Changing a nanobody against UPF0145 protein Desti_0959

Target, UPF0145 protein Desti_0959: MFITTQDNFADHEIVQTLGIVKGNTVRARHIGKDIMAGLRNIVGGEIVEYTKMLAEAREQSLDRMIAEARKLGADGIVAMRMVTSTAGQTAAEILAYGTAVKLRKK

Starting nanobody binder, numbered sequentially along its chain: QGQLVESGGGLVQPGGSLRLSCADAGSTSSNYYMAWYRQAPGKERELVARILDTGVTYYADFVKGRFTISRDNAKSTLYLQMNSLKPEDTAMYYCARREWGGELIEDYWGQGTRVTVSA

Computed backbone of the complex, before any changes:
Amino acid sequence: MFITTQDNFADHEIVQTLGIVKGNTVRARHIGKDIMAGLRNIVGGEIVEYTKMLAEAREQSLDRMIAEARKLGADGIVAMRMVTSTAGQTAAEILAYGTAVKLRKK
Amino acid sequence: QGQLVESGGGLVQPGGSLRLSCADAGSTSSNYYMAWYRQAPGKERELVARILDTGVTYYADFVKGRFTISRDNAKSTLYLQMNSLKPEDTAMYYCARREWGGELIEDYWGQGTRVTVSA
């Protein structure tokens, strides 16, 4: 599966547009006892637990978008974007989306 | 591009151990992540574990410390050490490589290795 933020691939021709595909990950913002006391876990201005959680959420959002594209028989995804949002005070979303396509090598 | 080739699957009793291997013959990029996924019959493929290029690891909640993902860069091989195996772990196990390189992201998959956990 080839994925780009560009509208095209340099070495492949788009021969069919299959549709918009998306994948999201929503993580609850639980303020547990350890997190509320956990400002001690800040290292050089970084909250390490959040860095790990967000990195994995990003990759899972890609996984889910790719799974939709595979169901359509796609060879690639163009115009891929990632966005984040907050759902109220309790959740964060990472969304990946793009256009699933069939490719032919030039 | 080389193929990812999984090995080390088999039949094992509950509580037993297996070590899965994935030979990765194709990548010349240093900007890639590797993962193990599994798929039981009639279920969707699910993430088991991921290792980033920095060595940072992630495990699905169901792993509960029983599995360890590791990577030997000199041998271009990914491993999954599976301990305390349960019947619920019965599935086809897939190795995957995600390359975050150049102008695109590419995903590569192996054909899988079967793990069966039964008395």

Every structure and binding effect described here is computed, not measured.

1. The binder's Tyr58 rests against target Glu56, while its Arg98 forms salt bridges with target Glu59 and Asp63, hydrogen-bonds to the Glu59 backbone and touches Leu62. What happens with leucine in place of Tyr58 and asparagine in place of Arg98? Result: The candidate is far inferior to the starting design by the score, and no reliable binding position emerges. Losing arginine's charge pairs is a likely cause, though the two changes cannot be separated.

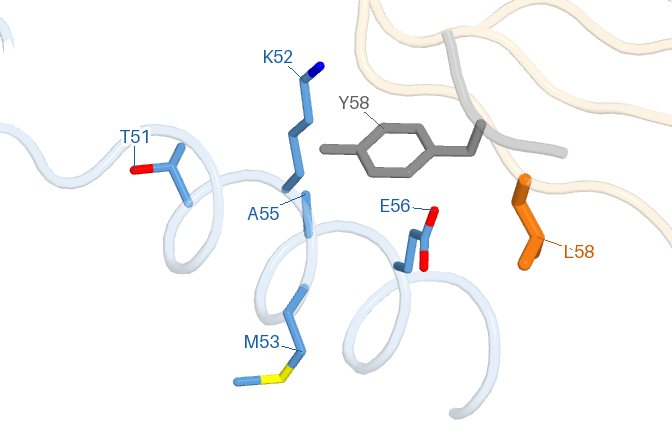
Leucine (orange) in place of binder Tyr58 (gray), with target residues including Lys52 and Glu56 in blue. Each close-up shows one of several predicted models, with close polar atoms joined by dashes; the description keeps to bonds found in a majority of the models.

2. Binder Arg50 pairs with target Glu56 and Asp63 and lies against Glu59, while binder Glu106 grazes target Met1 and Phe2. How do tyrosine in place of Arg50 and isoleucine in place of Glu106 fare? Result: The pair is predicted to be harmful, leaving the complex uncertain. Neutral tyrosine cannot reproduce the salt bridges, which probably matters more than the change at 106.

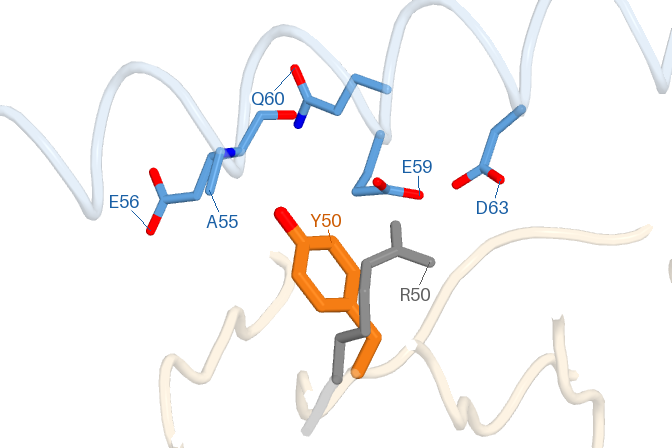
Tyrosine in place of binder Arg50, with target Glu56, Glu59 and Asp63.

3. Binder Tyr58 contacts target Glu56, and binder Glu103 only brushes target Ile3 and Thr4. What about arginine in place of Tyr58 and leucine in place of Glu103? Result: This candidate is inferior by the score and cannot be placed with confidence. Both candidates lacking Tyr58 have lost ground, suggesting its ring is useful, but each carries a second change.

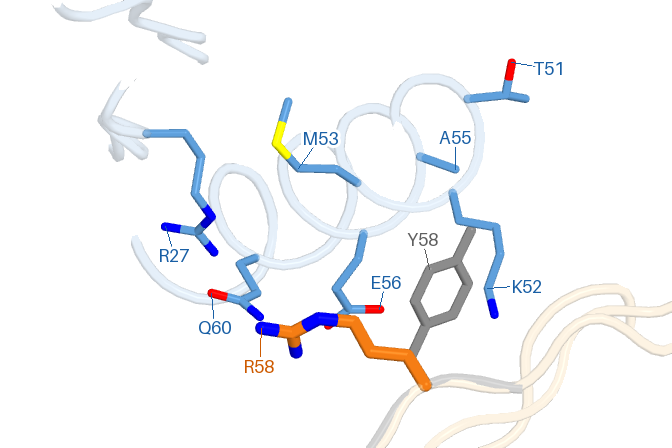
Arginine in place of binder Tyr58, overlaid on the earlier pose, with target Lys52, Glu56 and Gln60.

4. Binder Glu106 makes only glancing contact with target Met1 and Phe2. Does serine in place of Glu106 matter? Result: The change is predicted to be harmless but brings no gain, so the starting design remains the current lead. Serine skims the same residues, and binder Trp109 loses contact with target Arg70. The acid at 106 appears dispensable.

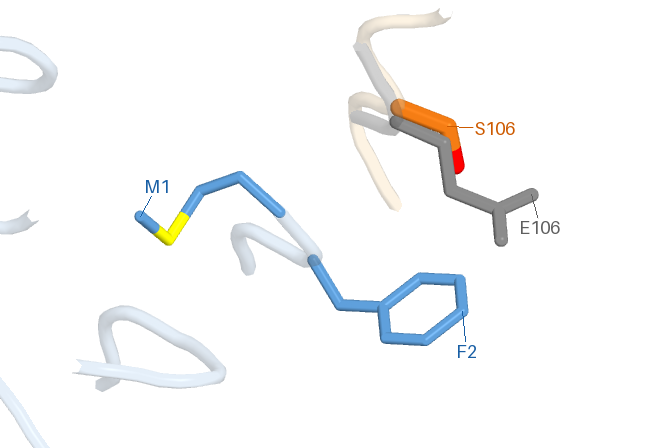
Serine in place of binder Glu106, with target Met1 and Phe2.

5. Binder Arg98 engages Glu59, Leu62 and Asp63 on a target helix. What does lysine in place of Arg98 do? Result: It is predicted to be harmful, and no dependable complex is found. Positive charge alone seems insufficient. Arginine's flat guanidinium group donates hydrogen bonds in several directions, and lysine's single amino group probably cannot serve both acids and the backbone.

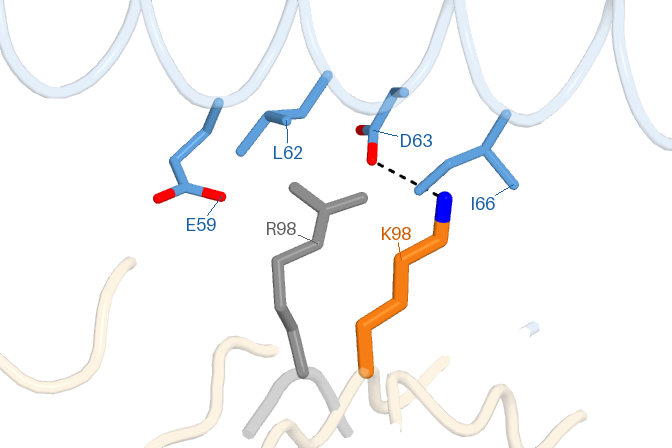
Lysine in place of binder Arg98, with target Glu59, Leu62 and Asp63.

6. Binder Asp107 scarcely reaches target Met1, Ile66 and Arg70. What follows from glutamate in place of Asp107? Result: The candidate is about level with the current lead. The longer side chain meets target Ile66 and forms a salt bridge with Arg70, but also approaches Asp63, so attraction and repulsion may cancel.

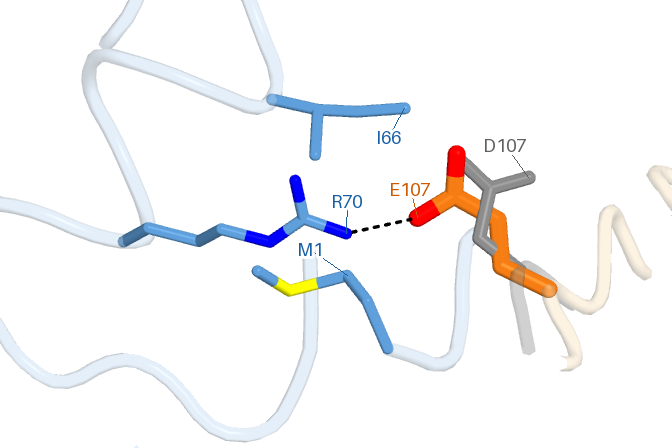
Glutamate in place of binder Asp107, with target Met1, Ile66 and Arg70.

7. Binder Glu103 lightly touches target Ile3 and Thr4. How does aspartate in place of Glu103 compare? Result: By the score, little changes. Asp103 makes a backbone hydrogen bond with target Ile3 and contacts Phe9, and binder Tyr33, Leu104 and Ile105 gain contacts too. However, binder Arg98 loses its hold on target Glu59 and Leu62, which may offset the gains.

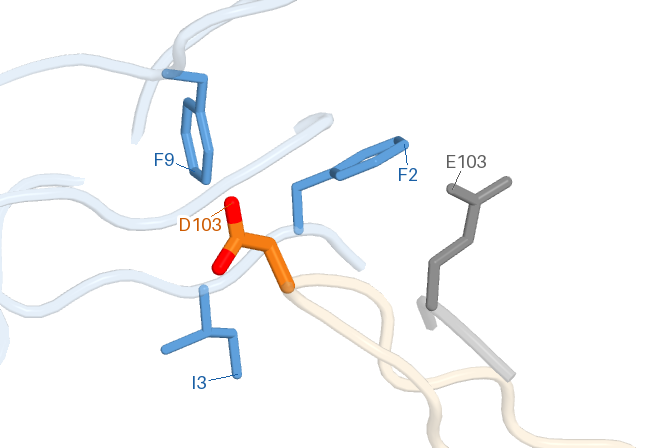
Aspartate in place of binder Glu103, with the old binder overlaid on the new pose, near target Phe2, Ile3 and Phe9.

8. Binder Tyr33 leans on target Glu59. What is the effect of phenylalanine in place of Tyr33? Result: It is predicted to be harmless, without benefit. The ring still meets Glu59, suggesting the hydroxyl adds little. Elsewhere, binder Trp109 parts from target Arg70.

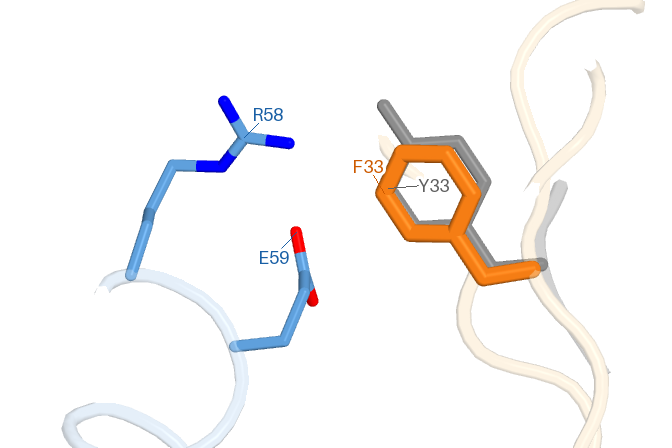
Phenylalanine in place of binder Tyr33, with target Arg58 and Glu59.

9. Binder Tyr33 and Arg50 both touch target Glu59, and the arginine bridges target Glu56 and Asp63. What comes of lysine in place of Tyr33 and tyrosine in place of Arg50? Result: The combination is inferior by the score, with no trustworthy placement. It shares Tyr50 with candidate 2, pointing to the missing arginine, for which a positive charge at 33 apparently does not compensate.

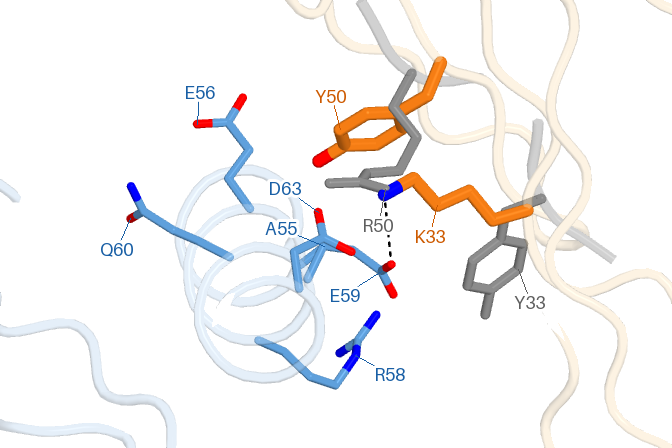
Lysine in place of binder Tyr33 and tyrosine in place of Arg50, with target Glu56, Glu59 and Asp63.

10. Leu104, in the binder's CDR3 loop, sits against target Phe9. How does arginine in place of Leu104 fare? Result: This candidate is far superior by the score and becomes the current lead. Arg104 keeps the contact with target Phe9, adds Phe2 and forms a salt bridge with Asp11, although binder Trp109 leaves target Arg70. Arginine probably suits this patch because its long stem can lie along aromatic rings while its tip reaches the acid.

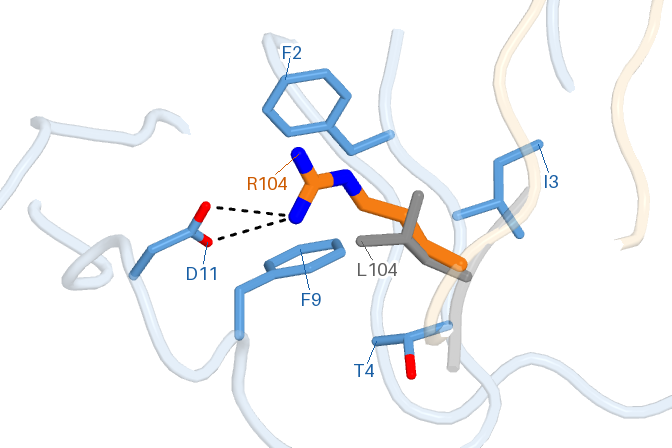
Arginine in place of binder Leu104, with target Phe2, Phe9 and Asp11.

11. In the current lead, Tyr33 hydrogen-bonds to target Arg58 and touches Glu59, while binder Glu106 rests on target Phe2. What happens with arginine in place of Tyr33 and alanine in place of Glu106? Result: Together they are predicted to be neutral. Arg33 forms a salt bridge with target Glu59, and Ala106 still meets target Phe2. Target Arg58 loses both the hydrogen bond and its contact with binder Trp100, perhaps cancelling the gain.

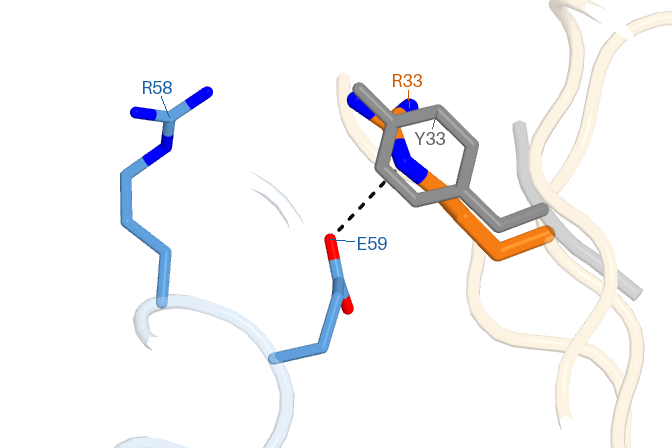
Arginine in place of binder Tyr33, with target Arg58 and Glu59.

12. Binder Arg98 still contacts target Glu59, Leu62 and Asp63. What about threonine in place of Arg98? Result: The change is predicted to be very harmful, and the binding position becomes uncertain. Short, uncharged threonine presumably cannot span the two acids, even with Arg104 supporting the interface elsewhere.

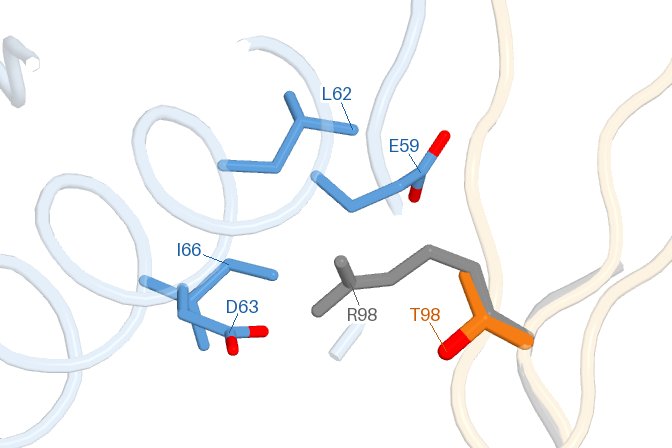
Threonine in place of binder Arg98, overlaid on the earlier pose, with target Glu59, Leu62 and Asp63.

13. Binder Trp100 covers target Arg58, Glu59 and Leu62 and hydrogen-bonds to Glu59, while binder Glu103 lies near the like charge of target Asp11. How do tyrosine in place of Trp100 and aspartate in place of Glu103 compare? Result: The candidate is superior by the score, and both changes join Arg104 in the current lead. Tyr100 retains only the Glu59 interactions, and Asp103 makes a backbone hydrogen bond to target Thr4. Binder Leu47 gains target Gln60, while binder Tyr33 loses its bond to target Arg58 and binder Ile105 its packing with target Ile3. The shorter acid may ease repulsion from Asp11, but neither change is isolated in this background.

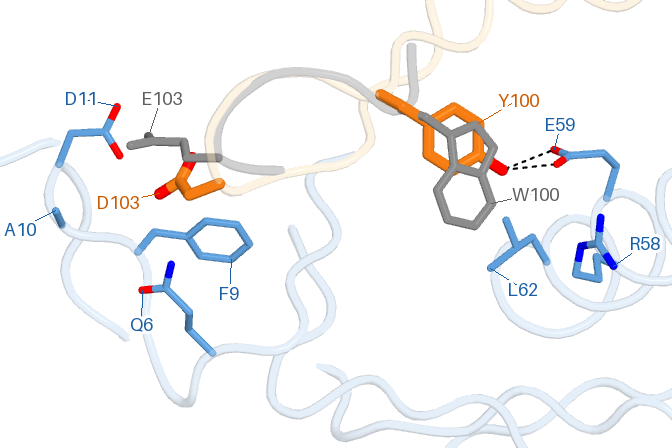
Tyrosine in place of binder Trp100 and aspartate in place of Glu103, with target Phe9, Asp11 and Glu59.

14. Binder Glu106 touches target Phe2, and binder Asp107 is now close to the acidic target Asp63. What do arginine in place of Glu106 and isoleucine in place of Asp107 do? Result: The score is about the same, and the current lead stands. Arg106 stays on target Phe2, while Ile107 nestles against target Ile3 and Ile66 and bonds backbone to backbone with Met1. Binder Ile105 regains its packing and Leu47 loses its own. These contacts do not explain the lack of gain.

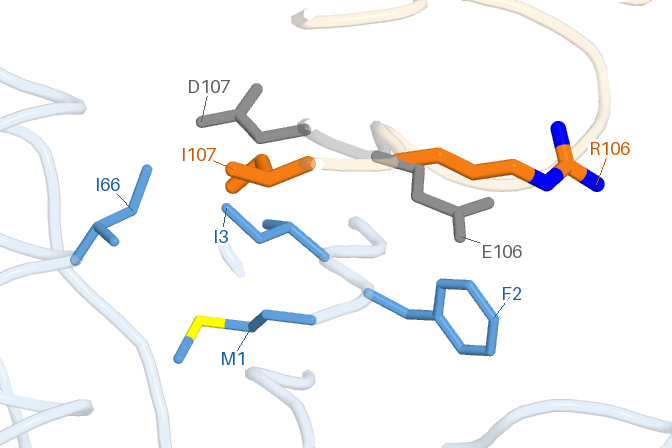
Arginine in place of binder Glu106 and isoleucine in place of Asp107, with target Met1, Phe2, Ile3 and Ile66.

15. Binder Tyr33 meets target Glu59, and binder Val56 meets target Lys52. Do leucine in place of Tyr33 and threonine in place of Val56 make a difference? Result: The pair is predicted to be harmless, but no better. Both contacts persist, suggesting tolerant positions. Binder Ile105 again fits against target Ile3, and binder Asp107 trades its closeness to target Asp63 for contact with Ile66 and a backbone bond with Met1.

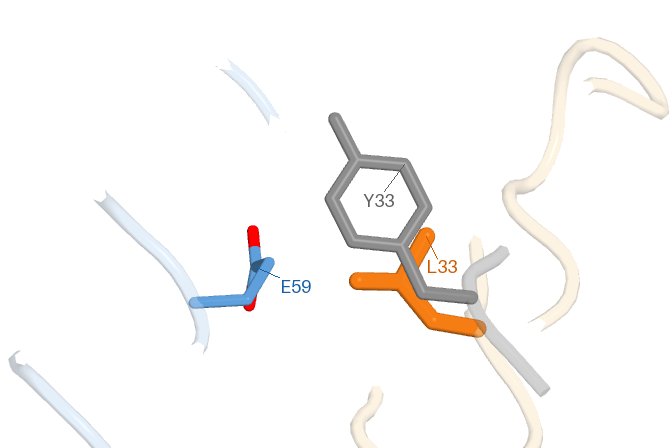
Leucine in place of binder Tyr33, with target Glu59.

16. Neither Asp53 nor Tyr108 of the binder touches the target consistently. What follows from asparagine in place of Asp53 and tryptophan in place of Tyr108? Result: This candidate roughly ties with the current lead and is not kept. The larger ring reaches target Phe2, and binder Ile105 and Asp107 behave as in candidate 15. Extra contact with Phe2 apparently adds little.

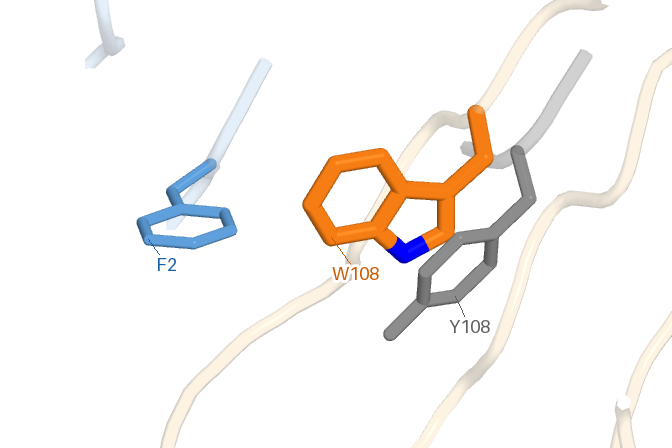
Tryptophan in place of binder Tyr108, with target Phe2.

17. Binder Leu52 just brushes target Ala55, and binder Glu106 lies against target Phe2. How do serine in place of Leu52 and serine in place of Glu106 fare? Result: The pair is predicted to be helpful and enters the current lead. Ser52 has no lasting target contact, Ser106 keeps target Phe2, and binder Ile105 and Asp107 gain the contacts seen in candidates 15 and 16. Those candidates did not improve, so the contacts leave this gain unexplained, and neither serine can be credited alone.

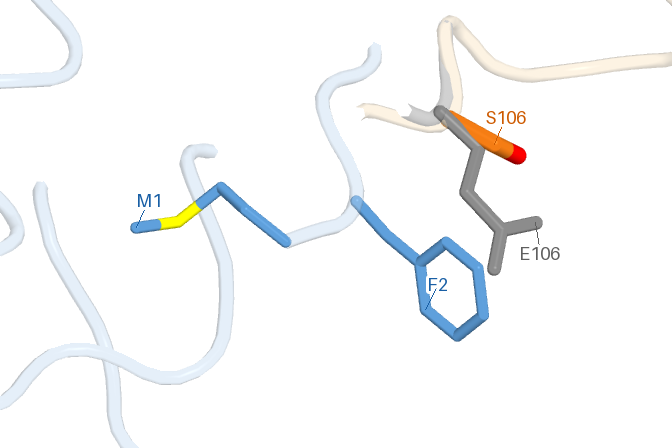
Serine in place of binder Glu106, with target Met1 and Phe2.

The best design overall is candidate 17, far superior to the start by the score and with a confidently predicted interface. It carries Ser52, Tyr100, Asp103, Arg104 and Ser106.

Final nanobody: QGQLVESGGGLVQPGGSLRLSCADAGSTSSNYYMAWYRQAPGKERELVARISDTGVTYYADFVKGRFTISRDNAKSTLYLQMNSLKPEDTAMYYCARREYGGDRISDYWGQGTRVTVSA

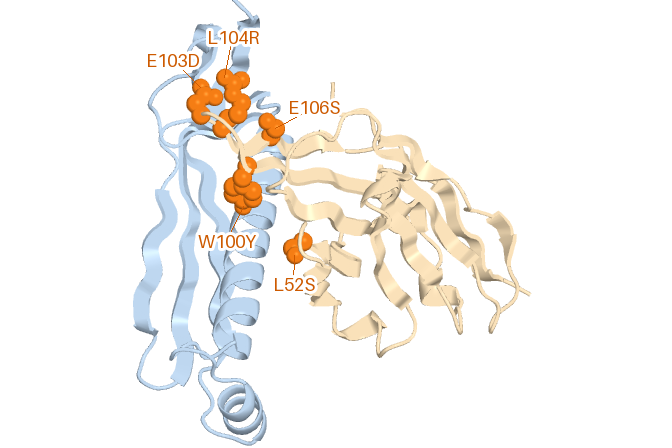
The final complex, with the target pale blue, the binder pale orange and the side chains that differ from the start as orange spheres.

The predictions favor a binder that meets this target's acids with arginine. Binder Arg98 spans target Glu59 and Asp63, and binder Arg50 spans target Glu56 and Asp63. Binder Tyr37, Tyr58 and Tyr100 add packing and hydrogen bonds along the same helix. At a second patch, binder Arg104 combines contact with target Phe2 and Phe9 with a salt bridge to Asp11, giving the clearest predicted gain from one change. Beside it, binder residues 103 to 107 follow the target's first strand, from Met1 to Thr4, through backbone hydrogen bonds.

The predictions argue against replacing binder Arg98, even with lysine. They also favor keeping Arg50 and Tyr58, although that evidence comes only from paired changes. Binder positions 33, 106 and 107 accept varied side chains, and 56 accepts threonine. Acids near target Asp11 or Asp63 deserve caution, but removing a repulsion or adding a contact does not by itself ensure stronger predicted binding.